Shaping a minibinder for a transglycosylase SLT domain-containing protein

A lone arginine supplies the only positive charge at a site otherwise made of hydrophobic, polar and acidic residues. The site belongs to our target, a transglycosylase SLT domain-containing protein from Actinomycetota, possibly represented here by a single domain. All structures are computed rather than measured, and each edit's effect is inferred from how favorably the predicted interface is rated.

The target sequence is: MRISRTHRRAVTVAAFATLSLAIMEPTYSQGPMSVIIELATDLKSAAPAHTTDLQVGTGSTALIEFDPSVMVNAFEIALVSKLSGQLEAARNPLGAKTYAKSYALANYNWGDKQYTCLNKLWTRESHWNYKARNPRSGAHGIAQALPATKMEIIATDWRTNPLTQIQWGLRYIEARYETPCKAYAKFQRSRYY

The starting minibinder, 63 residues long, is: MSFTEELLPRADRIEEKLRIQRAQLERRAESGSGEAAEEARAALRLVNGLLDEVERQKRILRQ

Folding the sequences together gives this model.
């Protein structure tokens, strides 16, 4: 009798523990392990009933044995799911604000005070509408980049990708004004920033 | 090219691999009533759930 093979229900518990994907960190002894862990942790919050219902055992089921070239990494699925969800959400102003607030804190250490200024500024510029375009100047997107092609330093998809626009706009503010509150003060004086 | 610009190709590659695994699991699941076949049926439910999620991701990315 193969006791270890009748495991099934314990394997089901391990499926719920896929959120403890820190176990998988040692497998990826590369520099991006911390990023993978963060994305796996986000899987719990970004992948509702579908992920919970998957009962992804330990990932040690028959999926692993046959051909390594066709194995699917759960972290990669979670990464694509998180980023596609953030992109979809940011097509609306609320989701764009959520993304920008999180990104500003993580990448620039800009907390609530600076975010409040950023929100006021980009509300006046575009109402956080990634499709916003000034017909006279050609300024484009959430941050009203001018010329819009400056956003290509981040990515070439700036016309339709609100994440690209936000990342560029935050970088621009940091480089030119140091903080969103200073950028907003400039806007209040000059009606542009 | 940014990571977000490559999301759709990544989703396509994930989907391709999942379909290959599904076909393999379907054959094993139909091979009888043994423990390995029963495990293949359980894994097949997982793979089908993952394929549904990838299809949802691709719909989002194509908008």
């Amino acid at each position: 009798m193969r006791i270890s093979r009748t495991h099934r229900r314990a394997v089901t518990v391990a499926a719920f523990a896929t959120l403890s994907l820190a176990i998988m960190e040692p497998t990826y002894s590369q520099g991006p392990m911390s990023v993978i862990i963060e994305l796996a942790t986000d899987l719990k919050s970004a992948a509702p009933a579908h992920t919970t219902d998957l009962q992804v055992g330990t990932g040690s089921t028959a999926l692993i044995e046959f051909d390594p070239s066709v194995m699917v990494n759960a972290f990669e699925i979670a990464l694509v799911s998180k980023l596609s969800g953030q992109l979809e959400a940011a097509r609306n102003p609320l989701g764009a604000k959520t993304y920008a607030k999180s990104y500003a804190l993580a990448n620039y250490n800009w907390g609530d005070k600076q975010y409040t200024c950023l929100n006021k500024l980009w509300t006046r510029e575009s109402h956080w509408n990634y499709k916003a375009r000034n017909p006279r100047s050609g300024a484009h997107g959430i941050a009203q980049a001018l010329p819009a092609t400056k956003m290509e330093i981040i990515a070439t998809d700036w016309r339709t990708n609100p994440l690209t626009q936000i990342q560029w706009g935050l970088r621009y503010i940091e480089a030119r004004y140091e903080t969103p509150c200073k950028a907003y003060a400039k806007f209040q004086r000059s009606r542009y920033y | 090219m940014s990571f977000t610009e490559e999301l759709l190709p990544r989703a396509d590659r994930i989907e391709e691999k999942l379909r290959i695994q599904r076909a393999q699991l379907e054959r094993r699941a139909e091979s009888g009533s043994g423990e390995a076949a029963e495990e293949a049926r359980a894994a097949l439910r997982l793979v089908n759930g993952l394929l549904d999620e990838v299809e949802r991701q691709k719909r989002i990315l194509r908008q």

The binder lays two helices against the target. The first meets target Val70, Val72, Glu76 and their neighbors, while the second runs past target Ser81 and Ser84 toward that arginine, Arg91. The binder's opening loop lies by target Thr156. Each step edits the template, meaning the best design so far.

What does Glu5Leu + Ala36Gln do? It is predicted to strengthen binding. In the opening loop, Glu5 hydrogen bonds to target Thr156 and the Asp157 backbone, but sits near Asp157's like charge. Leu5 instead rests against target Leu163 and Gln167, and the binder shifts so that its Glu6 takes over bonding to Thr156. Position 36, in the second helix, stays off the target, so better packing and less repulsion at position 5 are the likely explanation. Both edits enter the template.

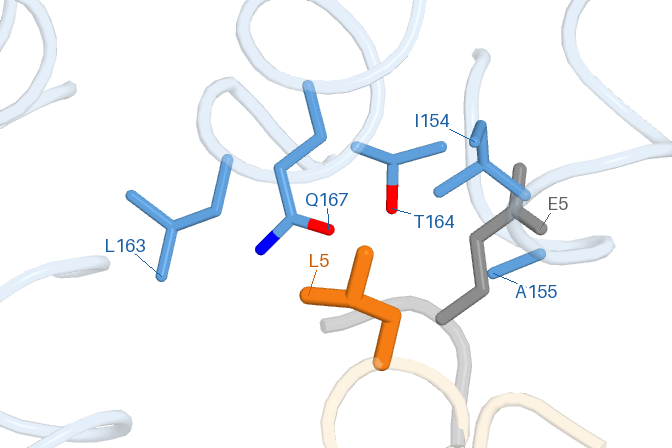
Glu5Leu, with the old binder laid onto the new pose, shows the old side chain in gray, the new in orange, and target residues including Leu163 and Gln167 in blue. Only one of the repeated predictions is pictured each time, with dashes for its possible hydrogen bonds; a bond that most other predictions lack is treated as absent in the text.

How does Leu5Asn + Glu39Ile fare? Computed binding goes down. Asn5 touches target Ala155 instead of Leu163 and Gln167, and binder Glu6 loses its hold on Thr156. Ile39 gives the second helix a new contact with target Ile64, apparently too little to compensate. The template stands.

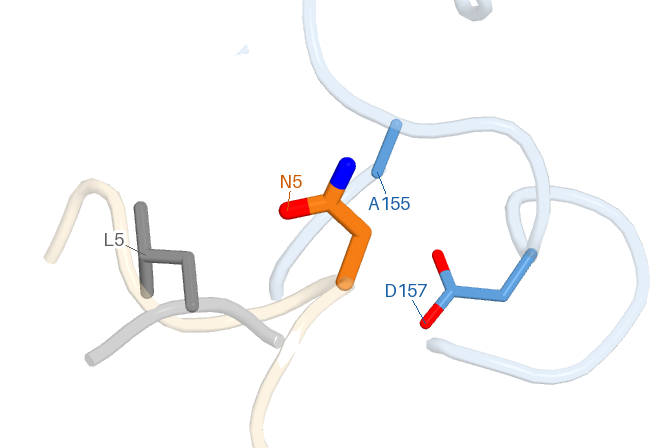
Leu5Asn is shown by target Ala155 and Asp157, with the old binder laid onto the new pose.

What if glutamate returns, in Leu5Glu + Gln21Met? The modelled interaction gets weaker. Glu5 bonds to target Thr156 in place of binder Glu6, and the leucine's packing disappears. In the first helix, Met21 touches target Val72 but cannot reproduce glutamine's hydrogen bond to the Val70 backbone. Either edit could contribute, and neither is kept.

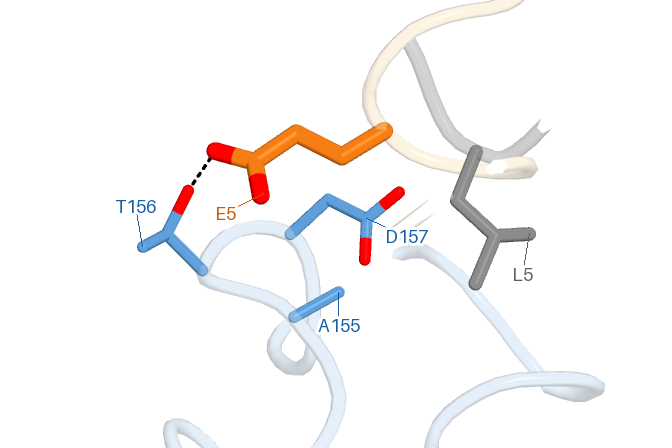
Leu5Glu is shown by target Ala155, Thr156 and Asp157, with the old binder laid onto the new pose.

What comes of Ala42Pro + Leu50Phe, both in the second helix? Predicted binding is about the same. Phe50 settles against target Ile77, which Leu50 only grazes, while binder Leu61 loses target Ser84. Position 42 has no lasting contact either way. Proline can strain a helix and might cancel a gain from the ring, but the pair cannot tell us. The template is unchanged.

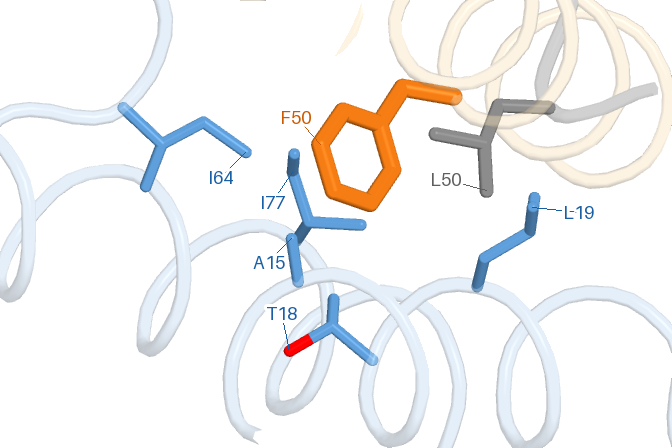
Leu50Phe appears with target residues including Ile64 and Ile77.

And Glu39Gln + Gln57Asn, in the same helix? Computed binding goes up. Gln57 lies against target Val80 and Ser81, whereas the shorter Asn57 hydrogen bonds to Ser81 and touches Ser84. As the pose adjusts, binder Lys17 reaches target Val72 and binder Leu50 meets target Ile77. Position 39 has no steady contact before or after, which suggests the benefit comes from fitting a small amide beside the serines. Both edits are carried forward.

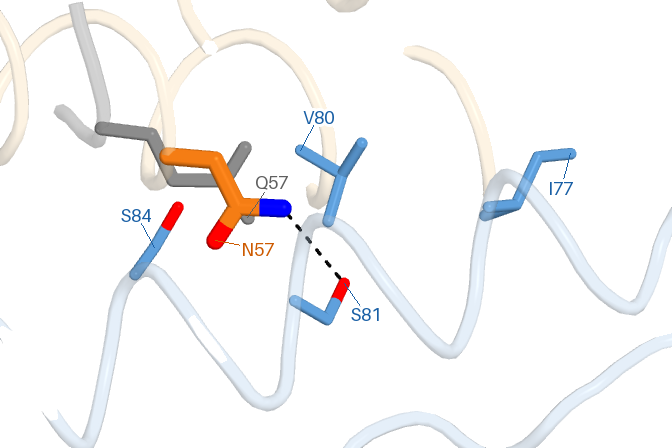
Gln57Asn appears with target Ile77, Val80, Ser81 and Ser84.

What follows from Arg10His + Leu61Asp? It is predicted to be severely damaging. In the template, Arg10 of the first helix forms a salt bridge with target Glu76 and leans on Val80, while Leu61, late in the second helix, covers target Ser84. The variant cannot be placed reliably, so its contacts are unknown. Shorter, mostly neutral histidine probably forfeits the bridge, and aspartate puts charge where a hydrophobic group sat. Both edits are dropped.

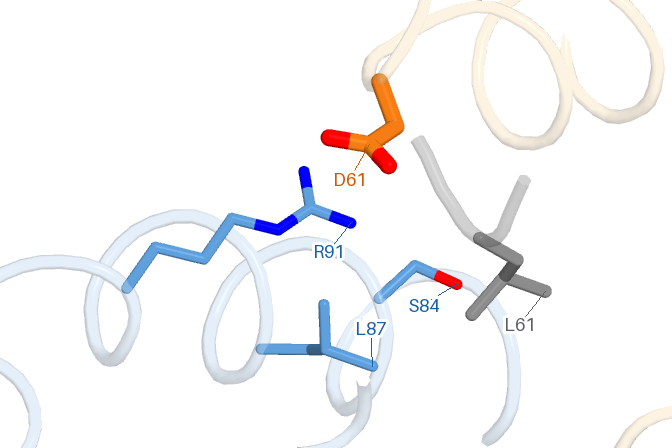
Leu61Asp is shown by target Ser84, Leu87 and Arg91, with the variant laid onto the earlier design's pose.

How about Arg28Val + Leu61Tyr? This pair is predicted to weaken binding. Val28, in the first helix, gains a contact with target Ile64 that Arg28 lacks, and Tyr61 trades target Ser84 for Leu87. Further contacts appear elsewhere, so the contacts alone do not explain the decline. Leucine may simply fit over Ser84 better than a bulky ring. The template stays.

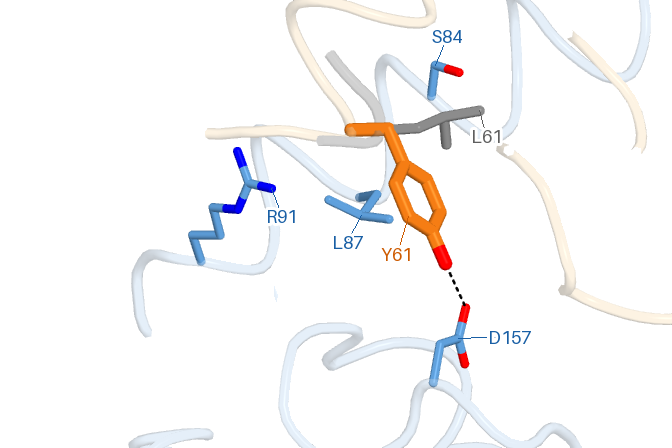
Leu61Tyr appears with target Ser84, Leu87, Arg91 and Asp157.

What happens with Leu5His + Leu7Gly? The modelled interaction gets much weaker. His5 leaves target Leu163 and Gln167 for Ala155. Leu7, at the start of the first helix, presses on target Leu83, but Gly7 scarcely reaches it. Losing both hydrophobic side chains, with glycine perhaps loosening the helix as well, plausibly accounts for the size of the drop. Neither edit is retained.

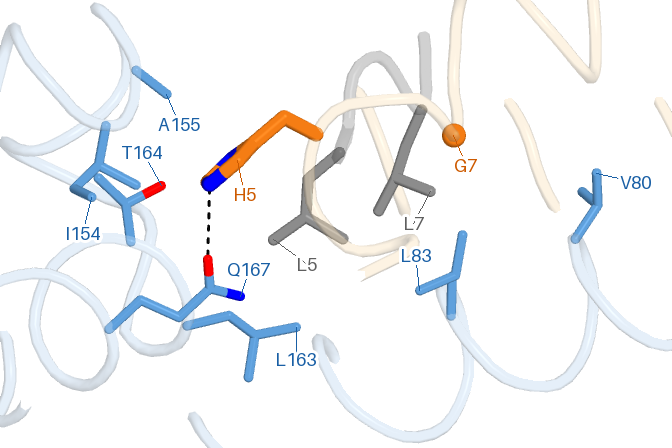
Leu5His + Leu7Gly appears with target residues including Leu83, Ala155, Leu163 and Gln167.

Where does Ala43Leu + Leu50Tyr lead? It is predicted to be advantageous. In the second helix, Leu43 reaches target Val56, where alanine has no steady contact, and Tyr50 keeps the packing against target Ile77. Binder Gln39 now hydrogen bonds to the backbone of target Ile64, and binder Ile14 adds target Val72. The larger side chains seem to extend the interface over hydrophobic surface, though their shares cannot be separated. Both join the template.

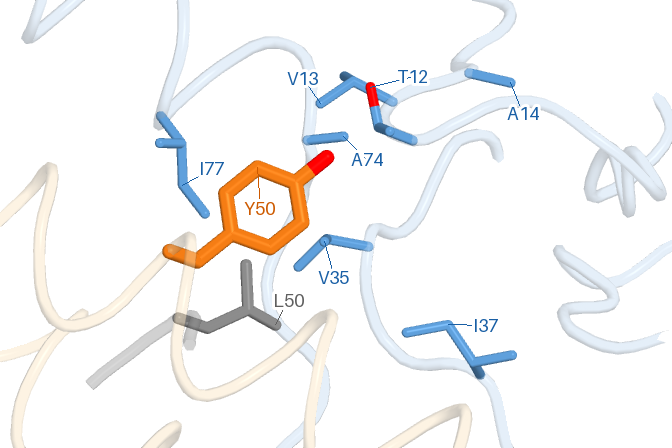
Leu50Tyr appears with target residues including Ala74 and Ile77.

What is the effect of Glu35Ile + Asn57Glu? Computed binding falls. Position 35, in the second helix, remains off the target, and Glu57 keeps asparagine's contacts with target Ser81 and Ser84. The pose moves, however, and binder Gln24 and Gln39 lose hydrogen bonds. The local contacts offer no explanation, but with both glutamine and glutamate appearing in poorer designs, a short side chain may suit position 57. The edits are set aside.

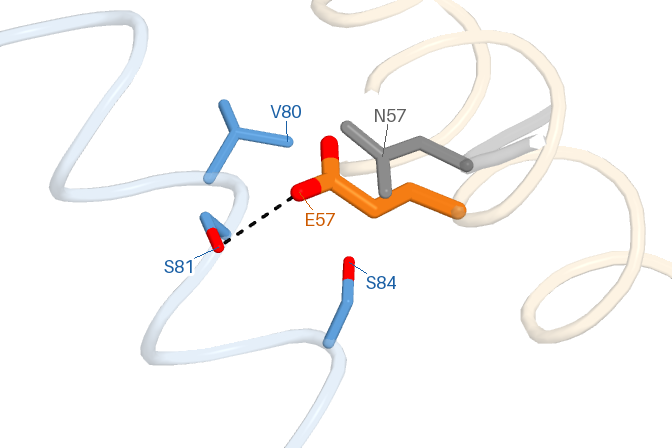
Asn57Glu appears with target Val80, Ser81 and Ser84.

How does the design respond to Phe3Asn + Leu5Thr in its opening loop? The pair is predicted to be damaging. Asn3 gives up phenylalanine's contact with target Leu79. Thr5 moves from target Leu163, Thr164 and Gln167 to Ala155, and binder Glu6 again lets go of Thr156. Every polar replacement for Leu5 has left that patch, which points toward position 5, although each comes with another edit. The template holds.

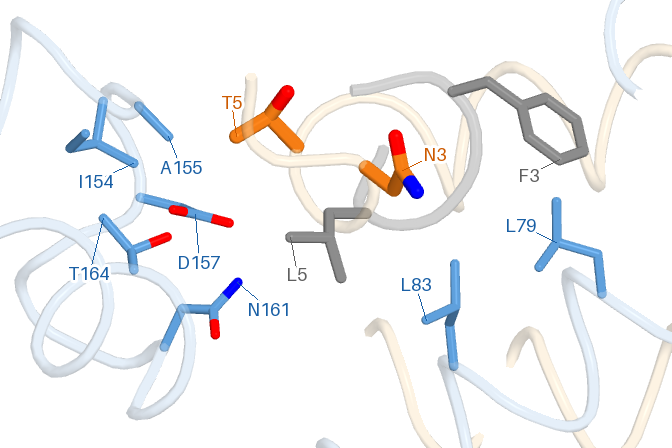
Phe3Asn + Leu5Thr appears with target residues including Leu79, Ala155 and Thr164.

What about Glu35Leu + Ile60Ala? The modelled interaction weakens. Leu35 picks up target Ala62. Near the end of the second helix, Ala60 keeps the contact with target Glu88 and the backbone hydrogen bond to Arg91, but lacks isoleucine's reach to Ser84. Binder Leu5 also slips off target Leu163 and Gln167, so bulk at position 60 may help steady the whole pose. Neither edit is adopted.

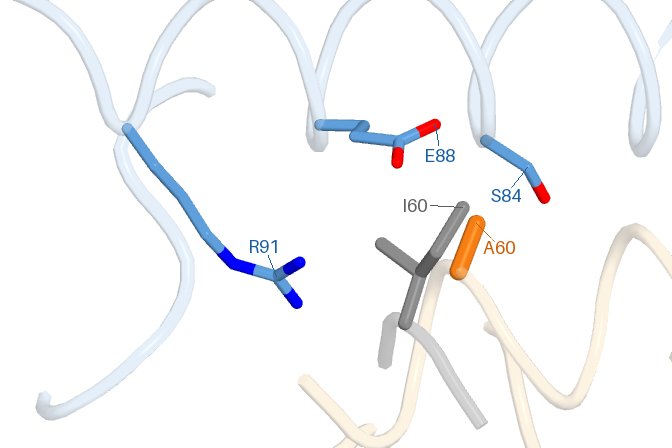
Ile60Ala appears with target Ser84, Glu88 and Arg91.

What does Gln21Leu + Gln24Asn do in the first helix? It is predicted to be tolerated, with binding about level. Gln21 hydrogen bonds to the backbone of target Val70, and Gln24 to target Asp67. Leu21 merely brushes target Leu39, Asn24 has no steady partner, and binder Gln39 loses its bond to target Ile64. Such bonds may be worth little when water can replace them. The template keeps its glutamines.

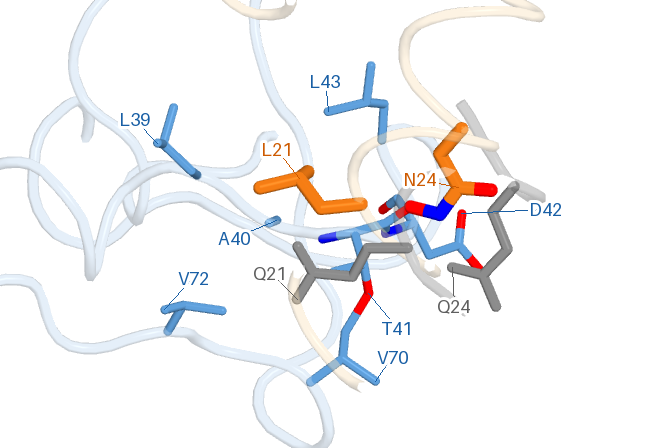
Gln21Leu + Gln24Asn appears with target residues including Leu39, Val70 and Val72.

And Phe3Gly + Gln63Lys, at opposite ends of the binder? Computed binding hardly moves. Gly3 loses target Leu79 and only skims Ile154. Lys63 lies against target Arg91, exchanging glutamine's hydrogen bond for a nearby like charge. Flexible chain ends may absorb such changes, which also suggests that Leu5 matters more than Phe3 in their earlier joint replacement. The template is left as it is.

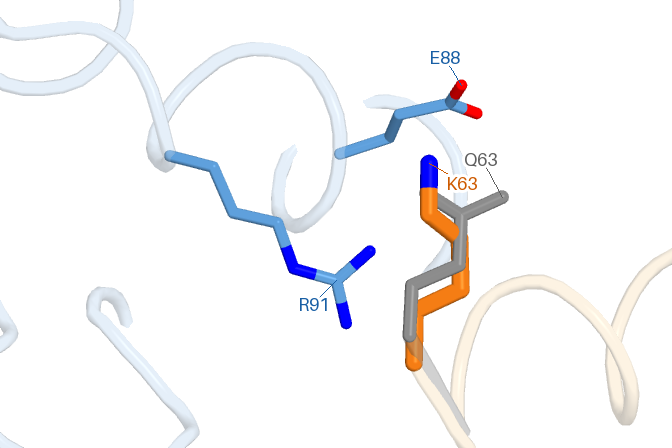
Gln63Lys appears with target Glu88 and Arg91.

What results from Lys17Asn + Arg28Lys in the first helix? The modelled interaction is essentially unchanged. Asn17 keeps target Val70 but no longer spans to Val72, and Lys28 rests on target Ile64 as Arg28 does in the current template. Lysine and arginine both offer a long hydrocarbon stem, which probably serves equally there. These edits are not carried forward.

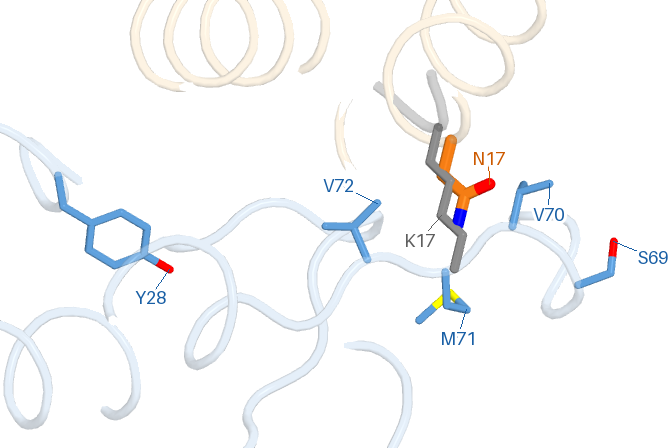
Lys17Asn appears with target residues including Val70 and Val72.

The best design overall carries Glu5Leu + Ala36Gln + Glu39Gln + Ala43Leu + Leu50Tyr + Gln57Asn and is predicted to bind far more strongly than the start, with a confidently modelled interface.

Its sequence is: MSFTLELLPRADRIEEKLRIQRAQLERRAESGSGEQAEQARALLRLVNGYLDEVERNKRILRQ

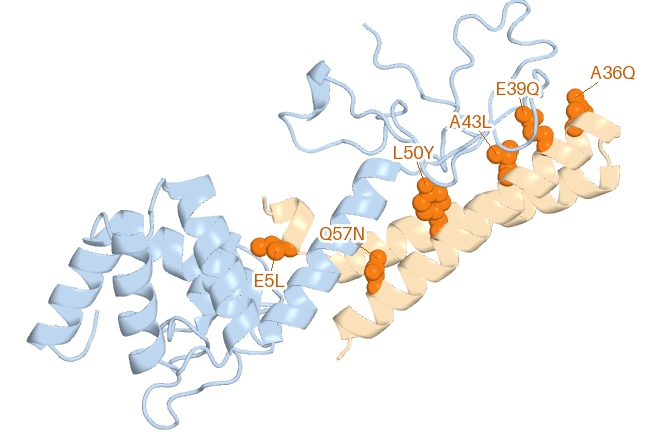
The whole final complex shows the target in pale blue and the binder in pale orange, with side chains that differ from the start as orange spheres.

So what does this target want from a binder? The predictions favor hydrophobic side chains spread along the interface: binder Leu5 on target Leu163, Thr164 and Gln167, Leu7 on target Leu83, Leu43 on target Val56, and a large residue such as Tyr50 on target Ile77. They also favor bulky aliphatic residues at binder positions 60 and 61, over target Ser84. Binder Ile14, Leu18 and Ile20 cover the patch around target Val70 and Val72, though no step tests them.

Among polar contacts, the favored arrangement pairs binder Glu6 with target Thr156, a positive Arg10 with target Glu76, and a short, neutral Asn57 with target Ser81. Binder positions 3, 17, 21, 24 and 63 appear more forgiving. Because the edits come in pairs, each preference remains an inference, but the predictions argue against polar residues at position 5, glycine at 7, losing the charge at 10, longer side chains at 57, alanine at 60, and aspartate or tyrosine at 61.